# Fitting an antibody to a bacterial PqqD family protein

Our target is a bacterial PqqD family protein: MFGKKSSNINYLELTPLTAKEFTYENGFVTILIPKFKNALFKSMIPKKKSPYIKIKLDELGSGVWIAIDGIKKVENIVTELSEQFGEKIHPAEERIIKYLTELYGHKFIGFKELQKA

We start from this antibody Fv: VH: DVQLQESGPSLVKPSQTLSLTCSVTGDSVENIIWSWIRKFPGNRLEYMGYVYNSDISYYNPSLKSRISITRDTSKNQYYLDLNSVTTEDTATYYCANKFAYYWGQGTLVTVSA VL: DIVLTQSPATLSVTPGNSVSLSCRASQSISNYRHWYQQKSHESPRLLIKYDKRLLSGIPSRFRGRGRGTRFRLSINSVETEDFGMYFCQQSSNQLPTFGGGTKLEIK

HC and LC mark the antibody's heavy and light chains, each numbered sequentially; unmarked residues are the target's. At the outset, HC loops meet T18 to E21, I66, G70, I71 and K112. The LC follows the backbone from F22 to G27 and faces a polar helix bearing E80, E83 and Q84. Every structure and outcome we discuss comes from computation, not measurement.

## Design 1

We begin with HC I33→A + LC S92→Y + LC Q94→L. HC I33 grazes F22, while LC S92 hydrogen-bonds to the backbone of N26 and G27, and LC Q94 to that of F22 and Y24.

This design comes out far behind in the prediction, with no reliable binding arrangement. Leucine cannot make glutamine's side-chain hydrogen bonds, which is one possible cause.

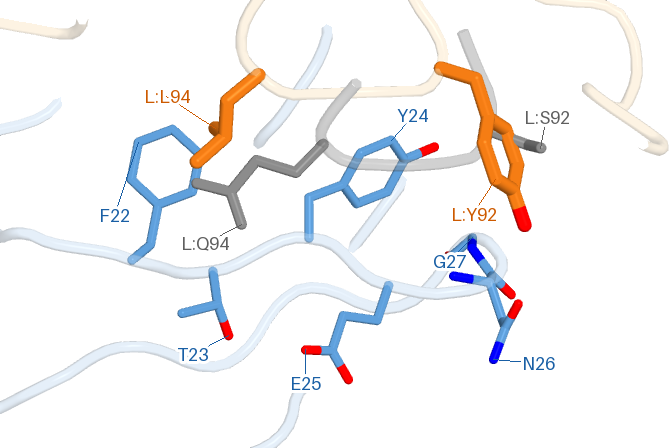
LC S92→Y and LC Q94→L beside F22 to G27, with old side chains gray, new ones orange and target residues blue. In every panel, a dashed line is a polar contact in that particular model; the text counts only contacts that most of the models share.

## Design 2

Next is LC S91→G + LC S92→Y. These CDR-L3 serines bond through their backbones, the first to Y24, the second to N26 and G27.

Predicted affinity rises, and this becomes the working design. The backbone bonds survive, and LC Y92 lies against N26 and G27, adding a hydrogen bond to the N26 backbone. The ring probably supplies useful surface, perhaps helped by glycine's flexibility.

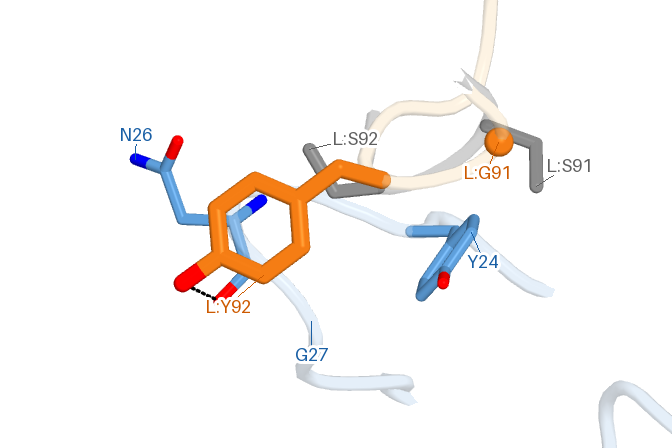
LC S91→G and LC S92→Y with Y24, N26 and G27.

## Design 3

Now consider HC N31→Y + HC N53→Y + HC S57→T. Only HC N31 has a steady contact, with L17.

The prediction puts this far ahead, so we carry all three forward. HC Y31 spans L17, K112 and Q115; HC Y53 touches L17 and hydrogen-bonds to Q115; HC T57 makes no steady contact. HC I33 also gains a backbone bond with D69. Tyrosine plausibly suits this mixed patch, offering a ring to leucine and a hydroxyl to glutamine.

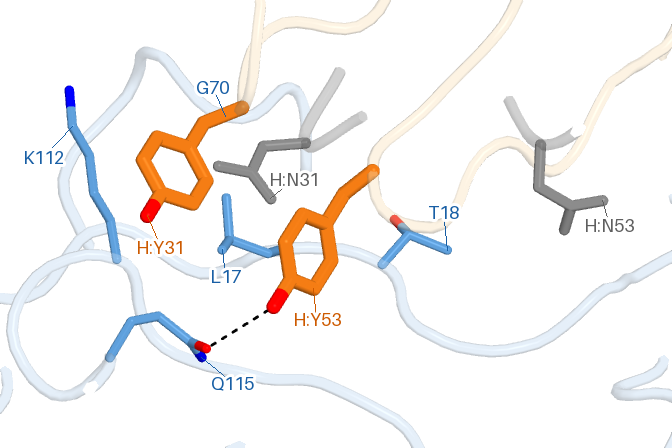
HC N31→Y and HC N53→Y near L17, K112 and Q115.

## Design 4

Here we have LC Q27→T + LC N31→Y + LC N93→S. LC Q27 hydrogen-bonds to N26, LC N93 to its backbone, and LC N31 to Q84's side chain and backbone.

Predicted affinity falls sharply, and the model cannot place the antibody with confidence. Removing three hydrogen-bonding amides together may cost too much.

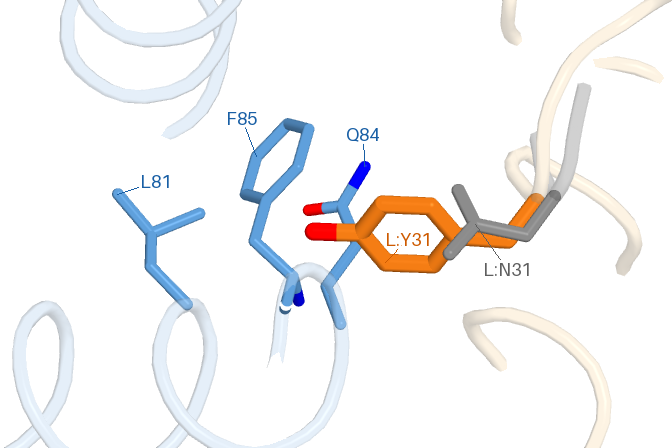
LC N31→Y near L81, Q84 and F85, overlaid on the earlier design's pose.

## Design 5

Take HC Y31→R + HC I32→S + LC N31→L. The old residues meet the L17 patch, I71 and Q84, respectively.

The combination is predicted to be strongly deleterious, and its pose is uncertain. Arginine might repel K112, serine offers I71 little nonpolar surface, and leucine's side chain cannot hydrogen-bond to Q84.

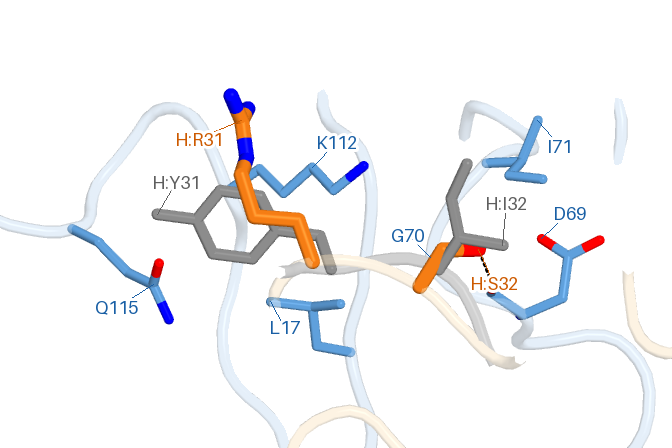
HC Y31→R and HC I32→S near L17, I71, K112 and Q115.

## Design 6

We turn to LC R53→H + LC N93→I. The arginine rests against E80 and forms a salt bridge with E83; the asparagine bonds to the N26 backbone.

This pair lands far behind in the prediction, without a dependable pose. Histidine is shorter and mostly uncharged, and isoleucine lacks an amide, so either could be responsible.

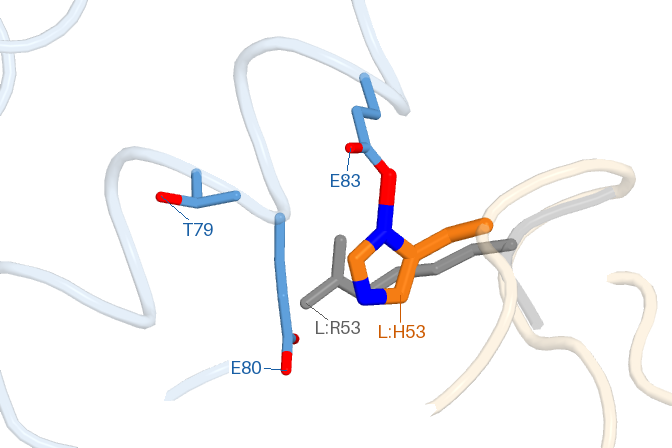
LC R53→H beside T79, E80 and E83.

## Design 7

What about HC Y53→I + HC F99→W? The tyrosine engages L17 and Q115, while the CDR-H3 phenylalanine sits against I66, A67 and D69.

Predicted affinity falls. HC W99 gains a hydrogen bond to the I66 backbone but leaves A67, HC I53 only skims T18, and HC I33 loses D69. The new bond apparently cannot offset those losses.

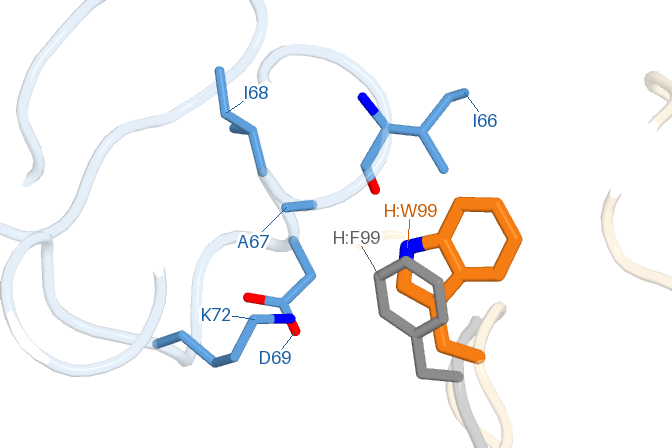
HC F99→W with I66, A67 and D69.

## Design 8

Back in CDR-L3, we try LC G91→I + LC Y92→I. The glycine bonds to Y24, and the tyrosine covers N26 and G27.

A large drop in predicted affinity follows. LC I91 loses the Y24 bond; LC I92 keeps its main-chain pairing but covers only N26. Branched side chains may crowd a loop that approaches closely through its backbone.

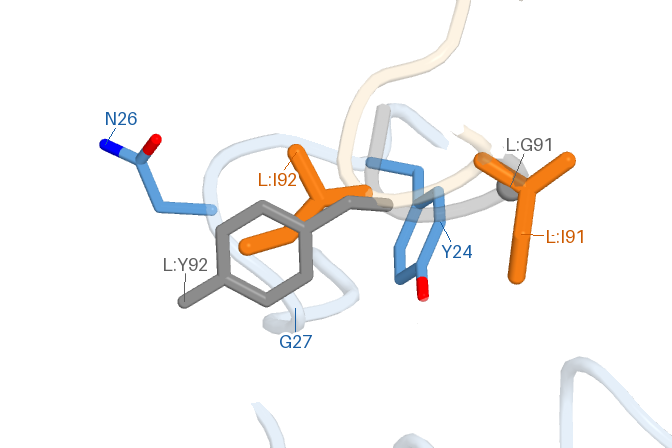
LC G91→I and LC Y92→I with Y24, N26 and G27.

## Design 9

The mutations are HC D27→H + HC Y53→V. The aspartate forms a salt bridge with K112, and the tyrosine reaches L17 and Q115.

The design comes out behind in the prediction. HC H27 merely brushes G70 and K112, and HC V53 brushes T18. Lost charge pairing and shorter reach probably both matter.

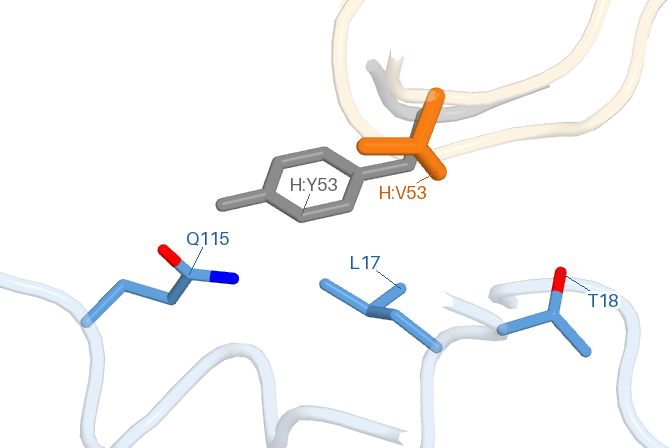
HC Y53→V near L17, T18 and Q115.

## Design 10

Now comes HC Y53→L + HC Y101→R. HC Y53 holds L17 and Q115, whereas HC Y101 lightly touches D69, I71, K72 and E80.

This is predicted to be deleterious. HC L53 meets A19 instead, and HC R101 finds no steady partner. Isoleucine, valine and leucine at HC 53 all miss L17 and Q115, suggesting that nonpolar character alone is insufficient, though each came with another mutation.

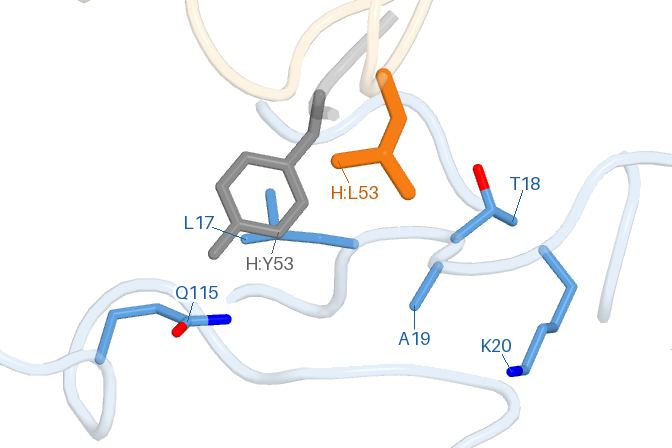
HC Y53→L near L17, A19 and Q115.

## Design 11

Consider HC I56→M + LC R53→S. The isoleucine lies along A19, K20 and E21; the arginine contacts E80 and pairs with E83.

The pair is predicted to be beneficial and joins the working design. HC M56 extends its coverage to T18, LC S53 hydrogen-bonds to E83, and a close approach between the positive LC K49 and K72 disappears. Methionine's flexible reach or reduced repulsion could explain the gain. The E83 salt bridge appears dispensable.

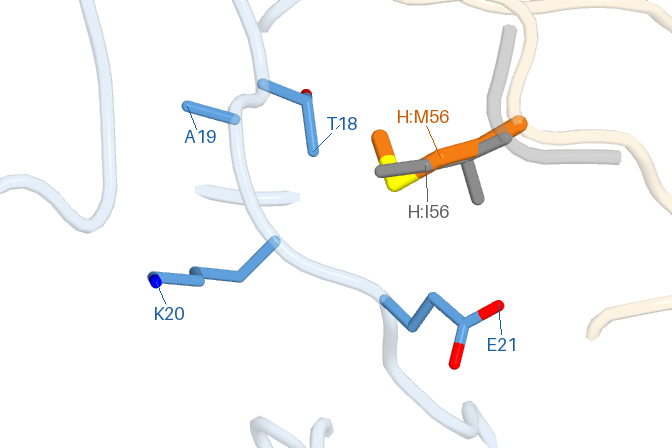
HC I56→M along T18 to E21.

## Design 12

In CDR-H3, we make HC K98→I + HC Y101→W. The lysine hydrogen-bonds to the I66 backbone, while the tyrosine has only glancing contacts.

Predicted affinity falls steeply. HC I98 has no steady contact, HC W101 just grazes K72, and HC I33 loses D69. The lysine's bond may help position the heavy chain.

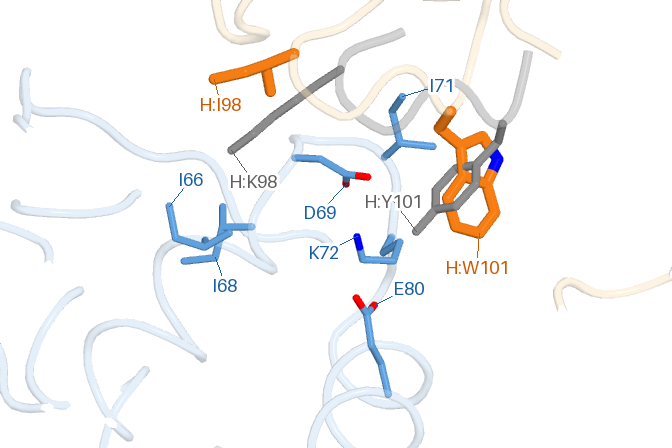
HC K98→I and HC Y101→W near I66, D69 and K72.

## Design 13

Here are HC Y52→N + HC Y101→D + HC Y102→L. HC Y52 rests against T18 and F22, HC Y101 skims the D69 region, and HC Y102 meets I71.

The prediction places this behind. HC N52 hardly reaches T18, the other two make no steady contact, and the K112 salt bridge goes. HC Y53 gains bonds to T18, but these seemingly cannot replace the lost aromatic surface.

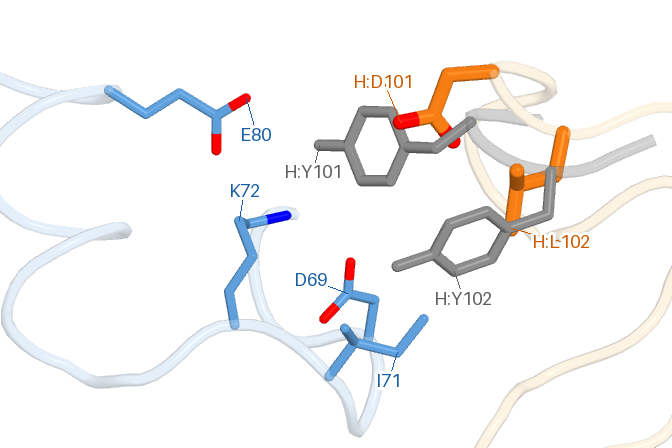
HC Y101→D and HC Y102→L near D69, I71, K72 and E80.

## Design 14

Next we have HC I33→Y + LC K49→H + LC Q94→Y. HC I33 contacts D69, the framework residue LC K49 forms a salt bridge with E80, and LC Q94 bonds along the F22 to Y24 backbone.

The design trails badly in the prediction, with no trustworthy pose. Bulky rings may crowd close backbone contacts, and histidine would likely weaken the charge pair.

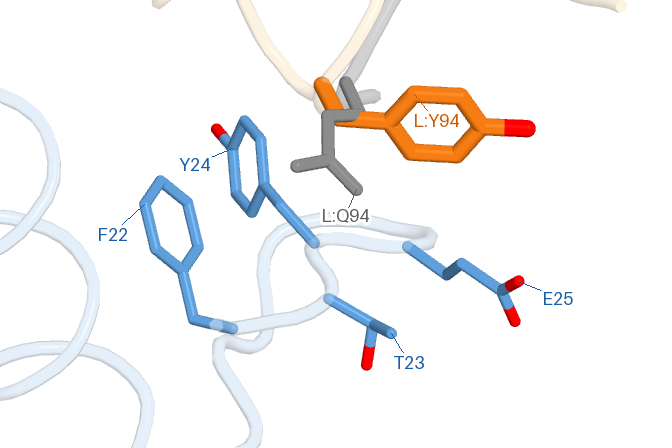
LC Q94→Y beside F22 to E25, overlaid on the earlier design's pose.

## Design 15

Now take HC Y31→S + HC F99→Y + LC Y32→N. HC Y31 covers L17, K112 and Q115; HC F99 meets I66, A67 and D69; LC Y32 brushes Y24, G63, Q84 and F85.

These are predicted to be strongly deleterious together, and the antibody's placement is uncertain. Losing two rings may matter, as may the added hydroxyl near I66 and A67.

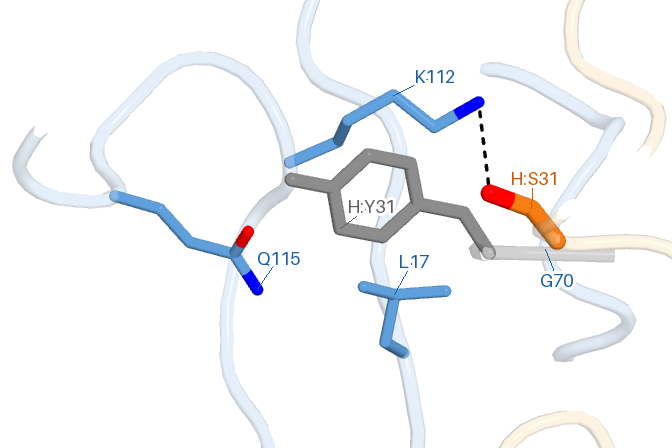
HC Y31→S near L17, K112 and Q115.

## Design 16

We pair HC Y52→N + LC N93→S. The tyrosine contacts T18 and F22, and the asparagine bonds to the N26 backbone.

Predicted affinity drops a long way. HC N52 has no steady contact, LC S93 only grazes Y24, and HC Y53 trades its Q115 bond for T18. Both replacements are probably too short for their former partners.

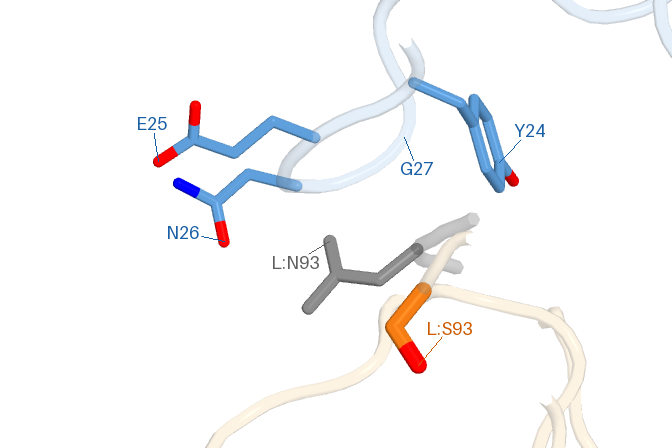
LC N93→S beside Y24 to G27.

## Design 17

Here the mutations are LC S53→N + LC N93→Q. The serine hydrogen-bonds to E83, the asparagine to the N26 backbone.

This comes out behind in the prediction. LC N53 only skims E83 and Q84, and LC Q93 bonds to N26's side chain instead of its backbone. Both remain polar, so length and geometry seem to matter.

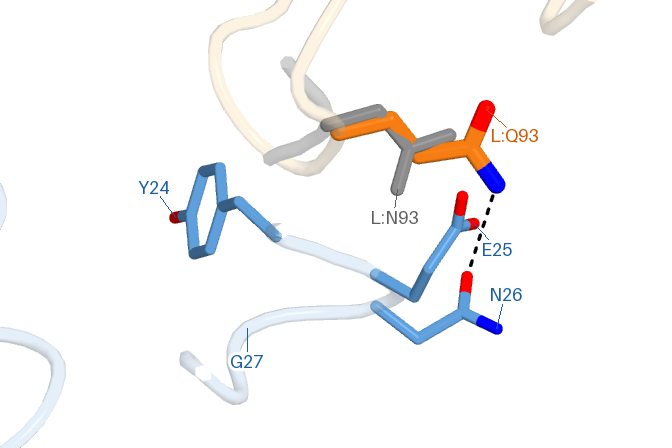
LC N93→Q beside Y24 to G27.

## What this target wants

Design 11 is the best overall, far ahead of the start in the prediction and with a confidently modelled interface. It carries HC N31→Y + HC N53→Y + HC I56→M + HC S57→T + LC R53→S + LC S91→G + LC S92→Y.

Its sequence is: VH: DVQLQESGPSLVKPSQTLSLTCSVTGDSVEYIIWSWIRKFPGNRLEYMGYVYYSDMTYYNPSLKSRISITRDTSKNQYYLDLNSVTTEDTATYYCANKFAYYWGQGTLVTVSA VL: DIVLTQSPATLSVTPGNSVSLSCRASQSISNYRHWYQQKSHESPRLLIKYDKSLLSGIPSRFRGRGRGTRFRLSINSVETEDFGMYFCQQGYNQLPTFGGGTKLEIK

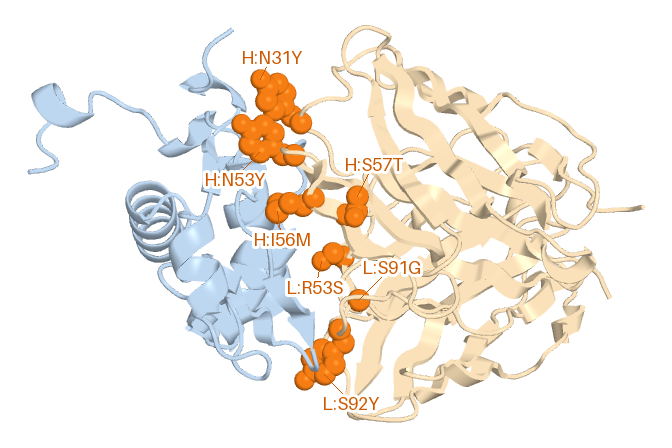
The final complex, with the target pale blue, the antibody pale orange and the changed side chains as orange spheres.

Because mutations always came in groups, each position's role is an inference. On the heavy chain, the predictions favor tyrosines at HC 31, 52 and 53 over L17, T18, F22 and Q115, and flexible methionine at HC 56. Around I66 to I71, they favor keeping HC I32, I33, F99 and Y102, along with the hydrogen bond from HC K98.

On the light chain, they favor glycine at LC 91 and tyrosine at LC 92, with the amides of LC N93 and Q94 bonding to the target's backbone. The polar helix suits LC N31 at Q84 and a small hydroxyl at LC 53 for E83. The favored designs also keep HC D27 paired with K112 and LC K49 with E80.

The predictions argue against shrinking the contacting tyrosines, crowding CDR-L3 with branched side chains, changing the length of LC N93, and disturbing the backbone bond between HC I33 and D69.